# Fitting a minibinder to SecB, side chain by side chain

A phenylalanine sits on a helix of the protein-export protein SecB from *Chromohalobacter salexigens*, where both interface helices of a 66-residue minibinder meet its ring. Here we follow that binder through a series of mutations. All structures and outcomes are computed predictions, and none has been measured in an experiment.

Target sequence: MAEDNNQAAQGGNDAQNQLQFSMQRIYVKDISFESPNAPSVFQNAFKPKVGLDLNTTHKQVGENLYEVVVKVTAQVTNNEDGATAFLAEVEQAGLFRIAGLSDDQLDHTLGAFCPNMLFPYARECIDNLVNRGSFPPLMLSPVNFEGMYAQKKKRESEAAENAH

Starting binder: HRRLRIDPEAEALIRAFARLEHGDDASFEGLVQFLAALQEEEGEPVEITDEDRRFVRRLVDELRRQ

Predicted complex (target, then binder):
């Protein structure tokens, strides 16, 4: 049966006490697509090898206002000859109003939750670019932003200890 | 084990998630994992059951209809 704890929120719809969180705007800051070996790339059997790079950044841009950017770079090479089929890149941004969190909670929200909310938009943008290049869909794997955040914080903690 | 709670902070985040136009199953799992991580205390993990996921999914669906 469902846990009764999961239904405790029915009385707290105001969220009046602590967290204020809203997405103000979702937008692309930069977008690019290159197909350097078209049209010859279409003559060969397509055996893609996908290289994916993912980076997140955030910065405060006003009182309780933060820009979060998820940069996704997909480089696809054709395994037959190692030539680049295409490069697709998007800097997917969101503007978030966030108040009522501790510094650590805010860092966590900006580093994991906000990127998690933005990634589906970045994926959709990449899919559109790939389609416009006349290539098959990439089917990007799910991203574990909580795991990425945890690893980042662990590396930062170890670096601080080594610096004494 | 601590259990996931839908307190006012969790509801605020669920409400924000419900407004996404491109939200998918992977981003939903990310929401649930983040809620559990936010409620973690003294390194004690918060357990997420399939029942918790269904409840949060139902809440997201309800909020999207508003």
């Amino acid at each position: 049966m469902a846990e009764d704890n999961n239904q405790a929120a029915q009385g707290g719809n105001d969220a009046q006490n602590q967290l204020q969180f809203s997405m103000q705007r979702i937008y692309v800051k930069d977008i690019s697509f290159e197909s350097p070996n078209a049209p010859s790339v279409f003559q060969n059997a397509f055996k893609p090898k996908v290289g994916l790079d993912l980076n997140t950044t955030h910065k405060q841009v006003g009182e309780n206002l933060y820009e979060v950017v998820v940069k996704v770079t997909a480089q696809v090479t054709n395994n037959e000859d190692g030539a680049t089929a295409f490069l697709a890149e998007v800097e997917q941004a969101g503007l978030f109003r966030i108040a009522g969190l501790s510094d650590d909670q805010l860092d966590h929200t900006l580093g994991a939750f906000c990127p998690n909310m933005l990634f589906p938009y970045a994926r959709e943008c990449i899919d559109n670019l790939v389609n416009r290049g006349s290539f098959p869909p990439l089917m990007l794997s799910p991203v574990n932003f909580e795991g990425m955040y945890a690893q980042k914080k662990k590396r930062e903690s170890e670096a601080a200890e080594n610096a004494h | 084990h601590r259990r996931l709670r839908i307190d006012p902070e969790a509801e605020a985040l669920i409400r924000a998630f419900a407004r996404l136009e491109h939200g998918d199953d992977a981003s939903f799992e990310g929401l649930v994992q983040f809620l559990a991580a936010l409620q973690e205390e003294e390194g004690e993990p918060v357990e997420i059951t399939d029942e918790d996921r269904r409840f949060v999914r139902r809440l997201v669906d309800e909020l999207r209809r508003q």

That phenylalanine is SecB's F113. The binder's first helix lies between it and SecB's L19 and F21, a connecting loop passes SecB's P120, Y121 and R123, and the second helix runs along SecB's H108 and T109. Each mutant is compared with the parent sequence, meaning the best design so far. Mutations are always in the binder.

## 1. I6M + L13F

Binder I6 lies in a loop with no lasting target contact, while L13 in the first helix touches SecB's L19, F21 and F113. The mutant is predicted to bind more tightly and becomes the parent sequence.

The new ring keeps SecB's L19 and F113 and trades F21 for L101 and T109. Since M6 stays unengaged, fuller hydrophobic packing at position 13 is the likelier explanation, although neither mutation is tested alone.

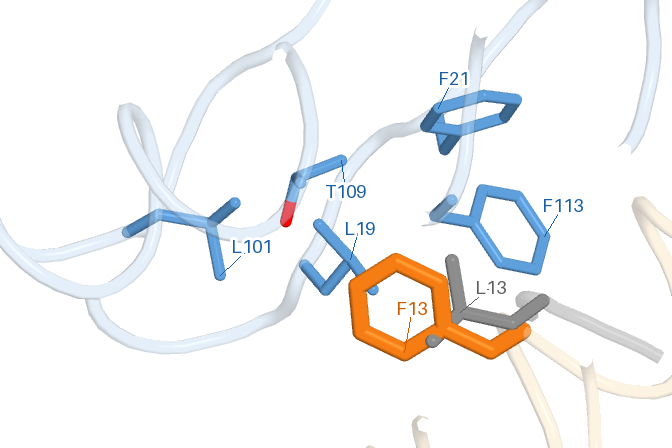
L13F beside SecB's L19, F21, L101, T109 and F113, with the old side chain gray, the new one orange and target residues blue. Each close-up shows one of several predicted models, with close polar atoms joined by dashes; the text follows the consensus of the predictions, so the two can differ.

## 2. D24T + Q33H

In the binder's connecting loop, D24 forms a salt bridge with SecB's R123. Q33, on the second helix, rests against SecB's E146. This pair underperforms in silico.

Threonine touches SecB's P120 but cannot replace the charge, and histidine only grazes SecB's E146. Two hydrogen bonds from the loop also disappear, suggesting a loss of polar anchoring.

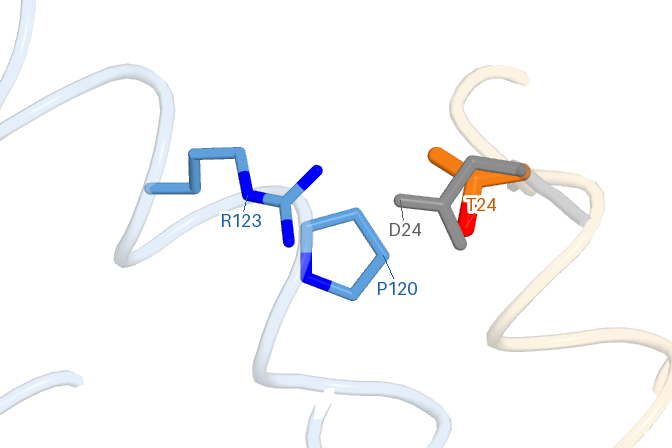
D24T with SecB's P120 and R123.

## 3. F34M + A37K

Both sites are on the second helix, where F34 covers SecB's H108, T109 and F113, and A37 meets SecB's E146. Predicted binding is far weaker.

Methionine reaches the same partners as the ring, though probably with a less snug fit. Lysine lies against SecB's H108 instead of pairing with the acidic E146. Either change could account for the drop.

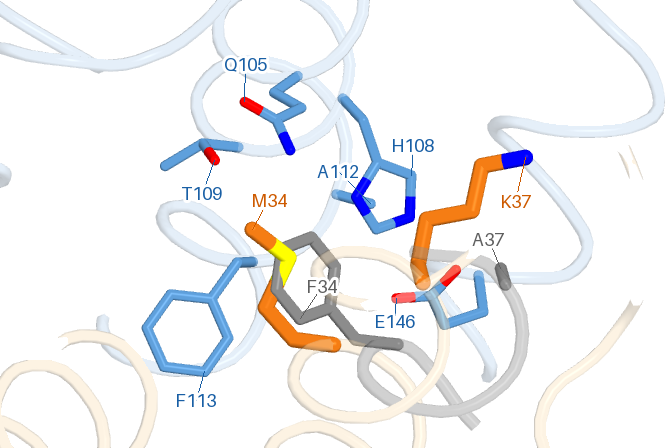
F34M and A37K among SecB's H108, T109, F113 and E146.

## 4. H22N + A37H

The loop's H22 sits against SecB's P120 and Y121 and hydrogen-bonds to E124, while binder A37 touches SecB's E146. The mutant slightly underperforms the parent sequence in silico.

Asparagine retains only SecB's Y121. The new histidine at 37 gains a hydrogen bond to SecB's E146, which may be too little to offset thinner packing in the loop.

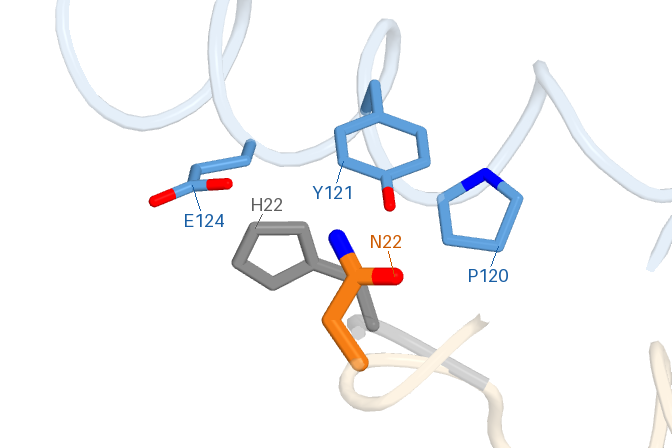
H22N near SecB's P120, Y121 and E124, with the old binder laid onto the new pose.

## 5. A12M + H22I

A12 on the first helix reaches only SecB's L19, and binder H22 contacts SecB's P120, Y121 and E124. Together these mutations outperform the parent sequence in silico, and both are carried forward.

Methionine stretches across SecB's L19, Q20 and F21. Isoleucine gives up the hydrogen bond but nestles against SecB's M117, P120 and Y121. Both plausibly help by burying more nonpolar surface.

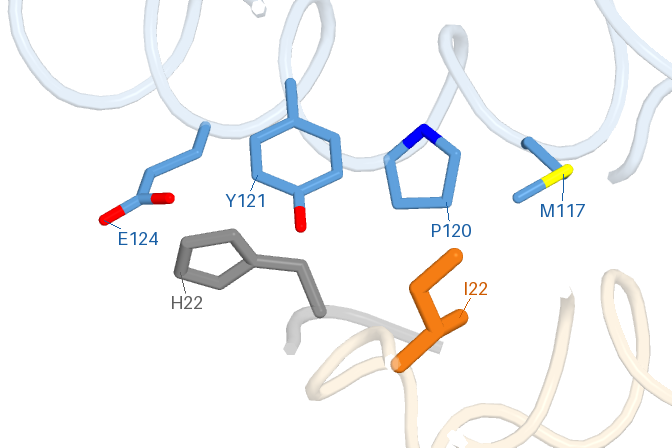
H22I with SecB's M117, P120, Y121 and E124.

## 6. M12T + D24W

Binder M12 now spans SecB's L19, Q20 and F21, and D24 still pairs with SecB's R123. With both replaced, the design is predicted to bind more weakly.

The short threonine reaches only SecB's L19, while tryptophan finds no stable partner. Lost packing and a lost salt bridge may each contribute.

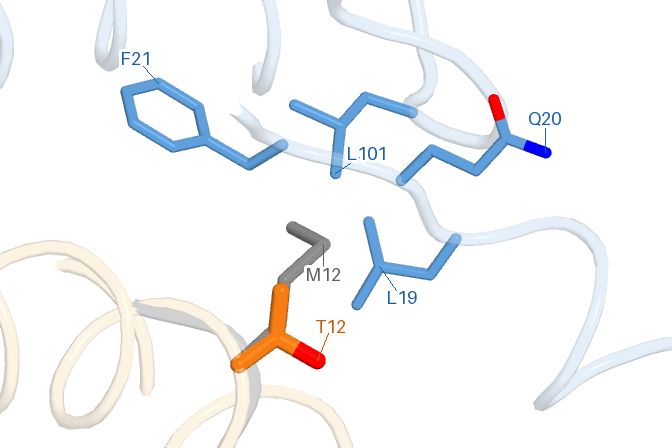
M12T beside SecB's L19, Q20, F21 and L101.

## 7. G30Y + Q33T

On the second helix, G30 just brushes SecB's N116, and Q33 leans on SecB's E146. This mutant underperforms in silico by a wide margin.

The tyrosine looks productive, hydrogen-bonding to SecB's E146 and to the backbone of A112 and F113. But threonine loses its partner, binder A16 and L31 leave SecB's F113, and S27 loses its backbone hydrogen bond to SecB's N116. A large ring in place of glycine may wedge the surfaces apart.

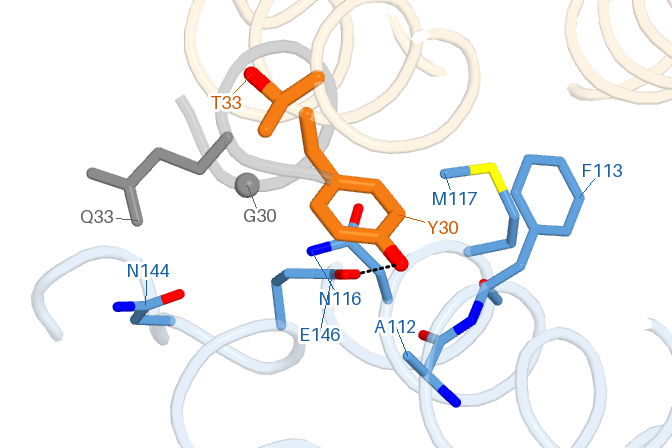
G30Y and Q33T among SecB's A112, F113, N116 and E146.

## 8. A16M + A37E

Two binder alanines change: A16, which faces SecB's F21 and F113 from the first helix, and A37, next to SecB's E146. The result is weaker predicted binding.

Methionine adds SecB's L19 and T109, but the binder shifts and its M12 slips off SecB's L19 and Q20. Position 16 may lack room. The glutamate, touching SecB's N144 and E146, also brings like charges together.

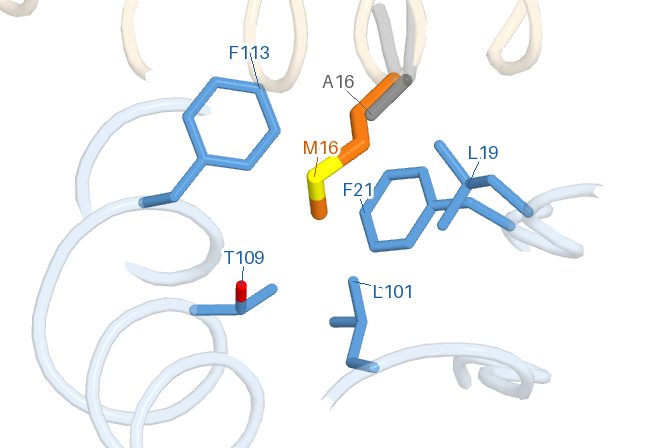
A16M near SecB's L19, F21, T109 and F113, with the old binder laid onto the new pose.

## 9. A16I + E21M

Binder A16, against SecB's F21 and F113, now changes alongside the loop's E21, which skims SecB's Y121. The parent sequence outperforms this mutant in silico.

Isoleucine adds SecB's L101, and methionine makes no lasting contact. The binder again moves, pulling its M12 from SecB's L19 and Q20. Seeing the same displacement with a different companion mutation supports crowding at position 16.

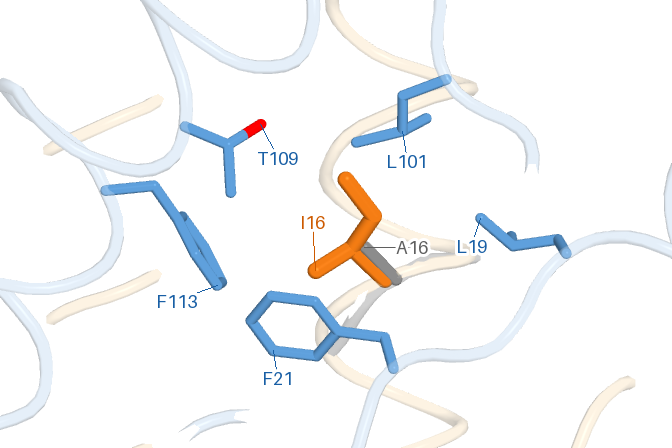
A16I near SecB's F21, L101 and F113, with the old binder laid onto the new pose.

## 10. L20W + S27L

The loop's L20 tucks against SecB's M23, M117 and Y121. S27, on the second helix, has a backbone hydrogen bond with SecB's N116. The mutant is predicted to bind far more weakly.

Those contacts survive, with tryptophan adding SecB's I26 and leucine adding its P120, but binder D24 loses its salt bridge. Extra bulk may distort the loop, though the contacts do not fully explain so large a decline.

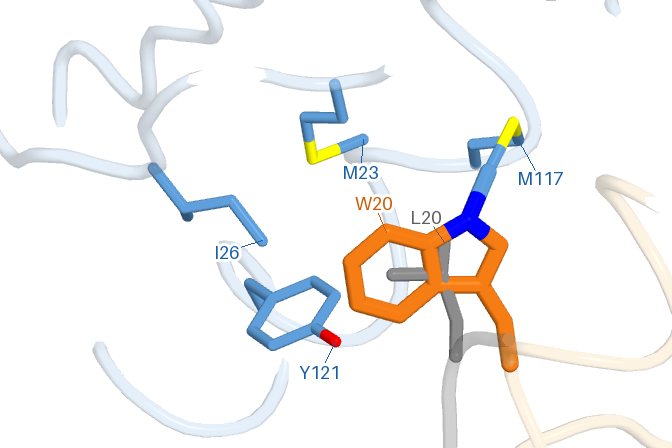
L20W with SecB's M23, I26, M117 and Y121.

## 11. P8R + A37G

P8, early in the first helix, hardly reaches SecB's L19, while binder A37 rests on SecB's E146. In silico, the mutant outperforms the parent sequence and takes its place.

Arginine is just as marginal against SecB's L19, and glycine only skirts its H108 and E146, so no new contact explains the gain. A preference for little bulk at 37 would fit the earlier lysine, histidine and glutamate mutants.

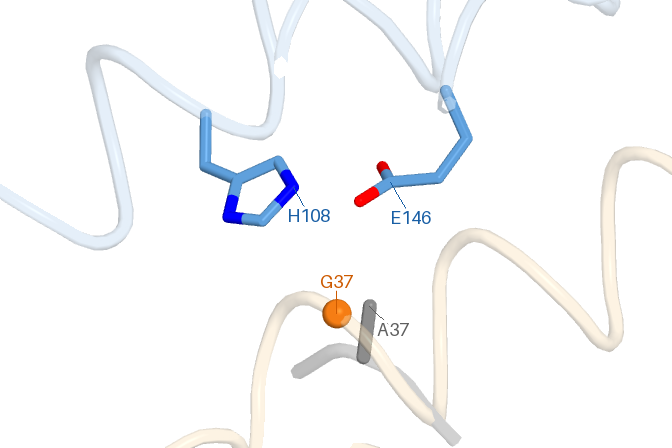
A37G beside SecB's H108 and E146.

## 12. H1S + E11L

Neither H1 at the binder's N-terminus nor E11 on its first helix holds a contact with SecB. Predicted binding is essentially unchanged, and the parent sequence stays.

The replacements do not engage the target either, which probably explains why they are tolerated.

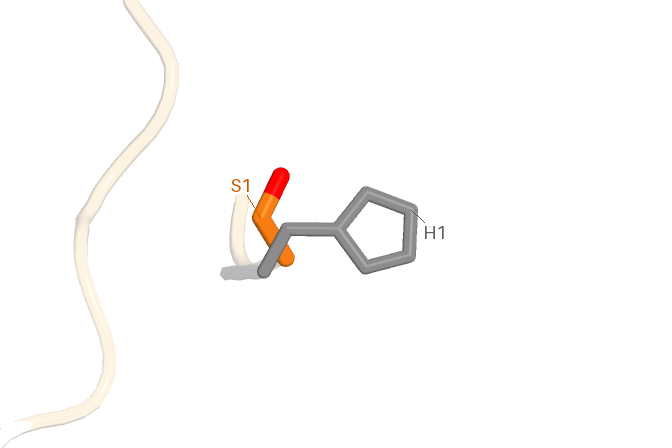
H1S, with no target residue close enough to draw.

## 13. R8S + L31T

Binder R8 grazes SecB's L19, and L31 on the second helix presses against SecB's F113. The mutant performs about as well as the parent sequence in silico and is not kept.

Serine remains peripheral. Threonine preserves the contact with SecB's F113 and hydrogen-bonds to N116, perhaps compensating for its smaller nonpolar surface. Arginine at 8 appears dispensable here.

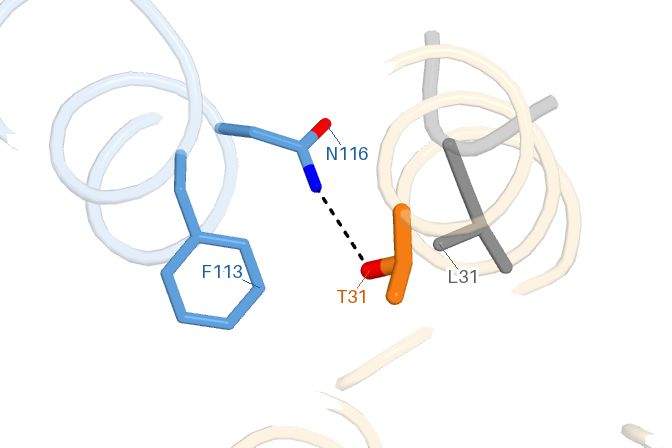
L31T with SecB's F113 and N116.

## 14. A26L + L38H

Toward opposite ends of the second helix, A26 touches SecB's P142 and L38 meets SecB's Q105 and H108. The swap makes little difference to predicted binding, so the parent sequence stands.

Leucine at 26 adds SecB's F119, P120 and R123, but histidine loses SecB's H108 and binder D24 loses its salt bridge. Gains and losses may cancel.

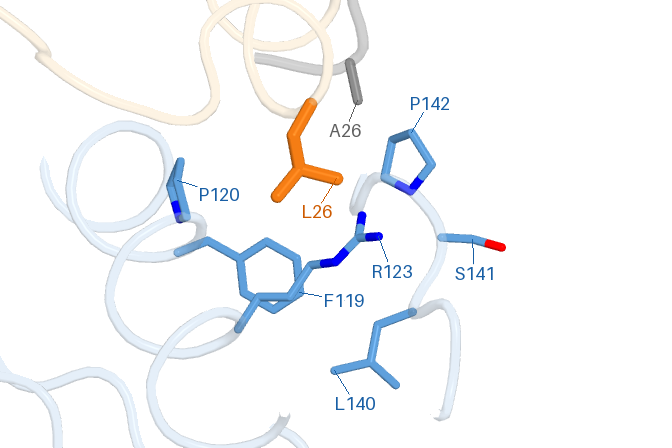
A26L among SecB's F119, P120, R123 and P142.

## 15. F17T + A26S

F17 on the first helix makes only glancing contact with SecB's F113 and N116, while binder A26 sits on SecB's P142. This combination underperforms in silico.

Both replacements touch the target only faintly, and binder L31 comes away from SecB's F113. The lost ring may have braced the binder's helices, and serine may suit the nonpolar proline less well than alanine or leucine does.

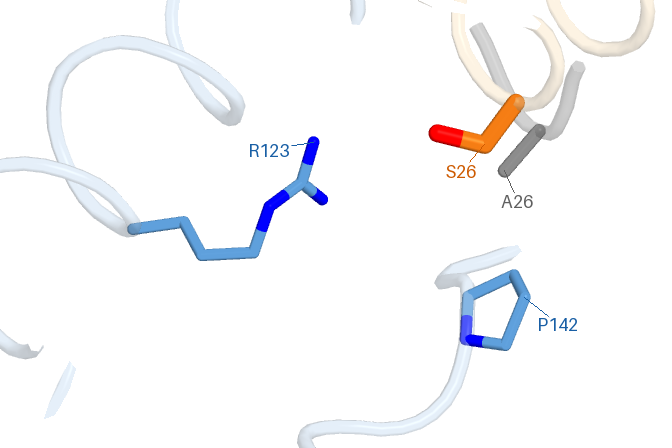
A26S beside SecB's R123 and P142.

## 16. F13Y + Q33H

Binder F13 currently lies against SecB's F21, T109 and F113, and Q33 against SecB's E146. Binding is predicted to be slightly weaker.

Tyrosine hydrogen-bonds to SecB's T109 and keeps F113 but loses F21, while histidine holds on to SecB's E146. The new bond may not quite repay the cost of placing a hydroxyl in greasy surroundings.

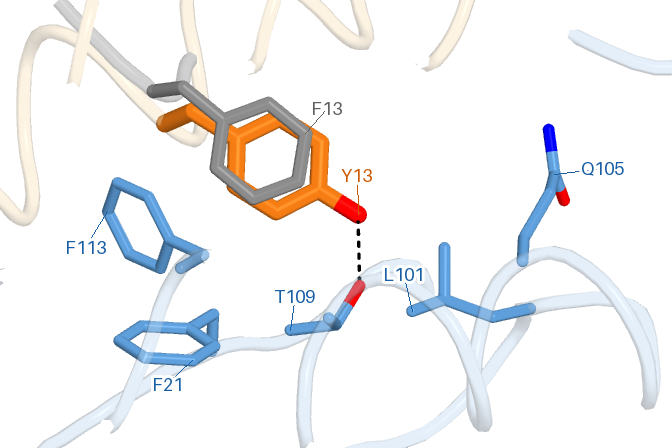
F13Y with SecB's F21, L101, T109 and F113.

## 17. A16Y + I22Y

Tyrosines replace binder A16, which contacts SecB's F21 and F113, and I22, which contacts SecB's P120 and Y121. The mutant is expected to bind more weakly.

Y16 leaves SecB's F113 while reaching its S22, M23 and M117. Both tyrosines hydrogen-bond to the target backbone, at M23 and M117 respectively. These additions do not explain the decline, but it fits the other setbacks with larger residues at 16.

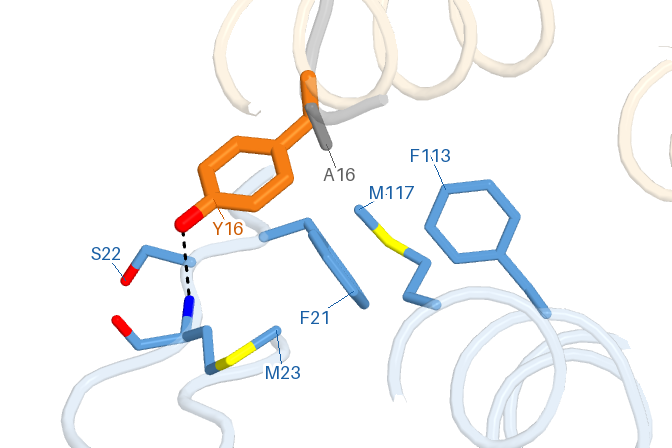
A16Y among SecB's F21, S22, M23, F113 and M117.

## 18. L20R + G37Q

Binder L20 is seated on SecB's M117 and Y121, while G37 scarcely meets SecB's H108 and E146. In silico, this mutant underperforms.

Arginine hydrogen-bonds to the backbone of SecB's N116 and M117 but loses Y121. Glutamine settles against SecB's H108 and E146 as binder L38 leaves that histidine. A charge in a hydrophobic patch and renewed bulk at 37 are both plausible costs.

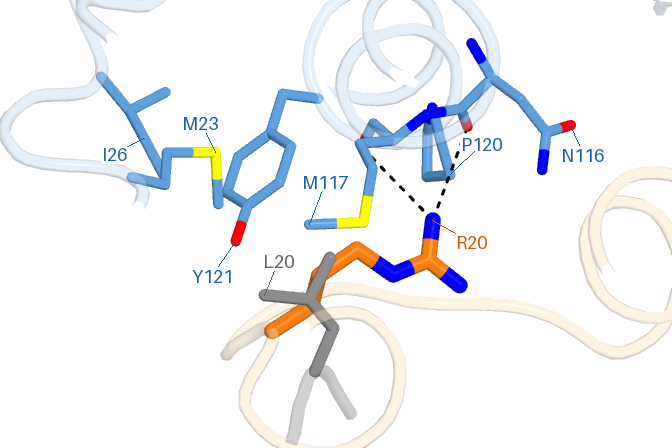
L20R with SecB's M23, N116, M117 and Y121.

## 19. R8Y + M12N

On the first helix, R8 brushes SecB's L19 and M12 covers SecB's L19, Q20 and F21. The prediction is for weaker binding than the parent sequence.

Tyrosine finds SecB's N17, but asparagine keeps only its L19. As with threonine earlier, a short polar residue at 12 seems unable to replace methionine's reach.

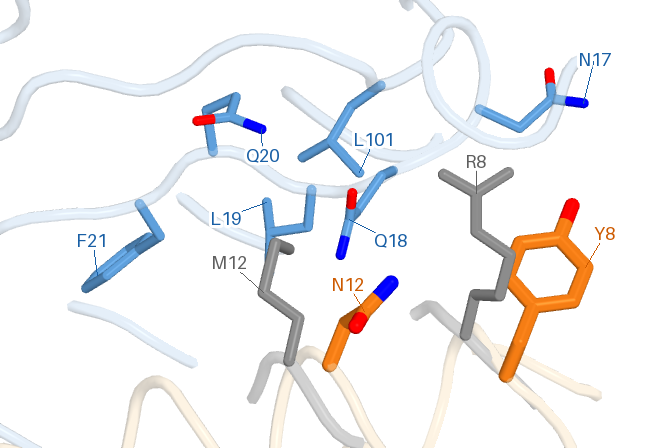
M12N and R8Y beside SecB's N17, L19, Q20 and F21.

## The resulting binder

The best design is mutant 11, which carries I6M + P8R + A12M + L13F + H22I + A37G relative to the start. It is predicted to bind far more tightly than the starting binder, and its interface is modelled with confidence.

Final binder: HRRLRMDREAEMFIRAFARLEIGDDASFEGLVQFLAGLQEEEGEPVEITDEDRRFVRRLVDELRRQ

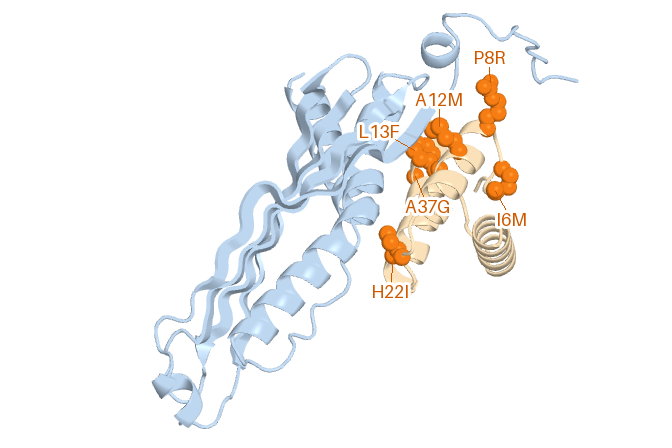
The final complex, with SecB pale blue, the binder pale orange and side chains that differ from the start as orange spheres.

## What SecB wants from a binder

Because mutations come in pairs, preferences at single positions are inferences. The predictions favor a hydrophobic face around SecB's F113 and F21: a long nonpolar side chain at binder position 12, phenylalanines at 13 and 34, and a small alanine at 16. Position 31 appears to accept leucine or threonine.

In the binder's loop, they favor medium aliphatic residues at 20 and 22 to cover SecB's M117, P120 and Y121. Aspartate at 24, opposite SecB's R123, looks worth keeping, although one mutant with extra packing nearby loses that salt bridge at no net cost.

The predictions disfavor bulk at binder positions 16, 30 and 37, short polar residues at 12, and tryptophan or arginine at 20. Added hydrogen bonds often accompany weaker predicted binding when existing packing is lost, so the favored designs fill the available hydrophobic space while staying small where the two proteins already sit close.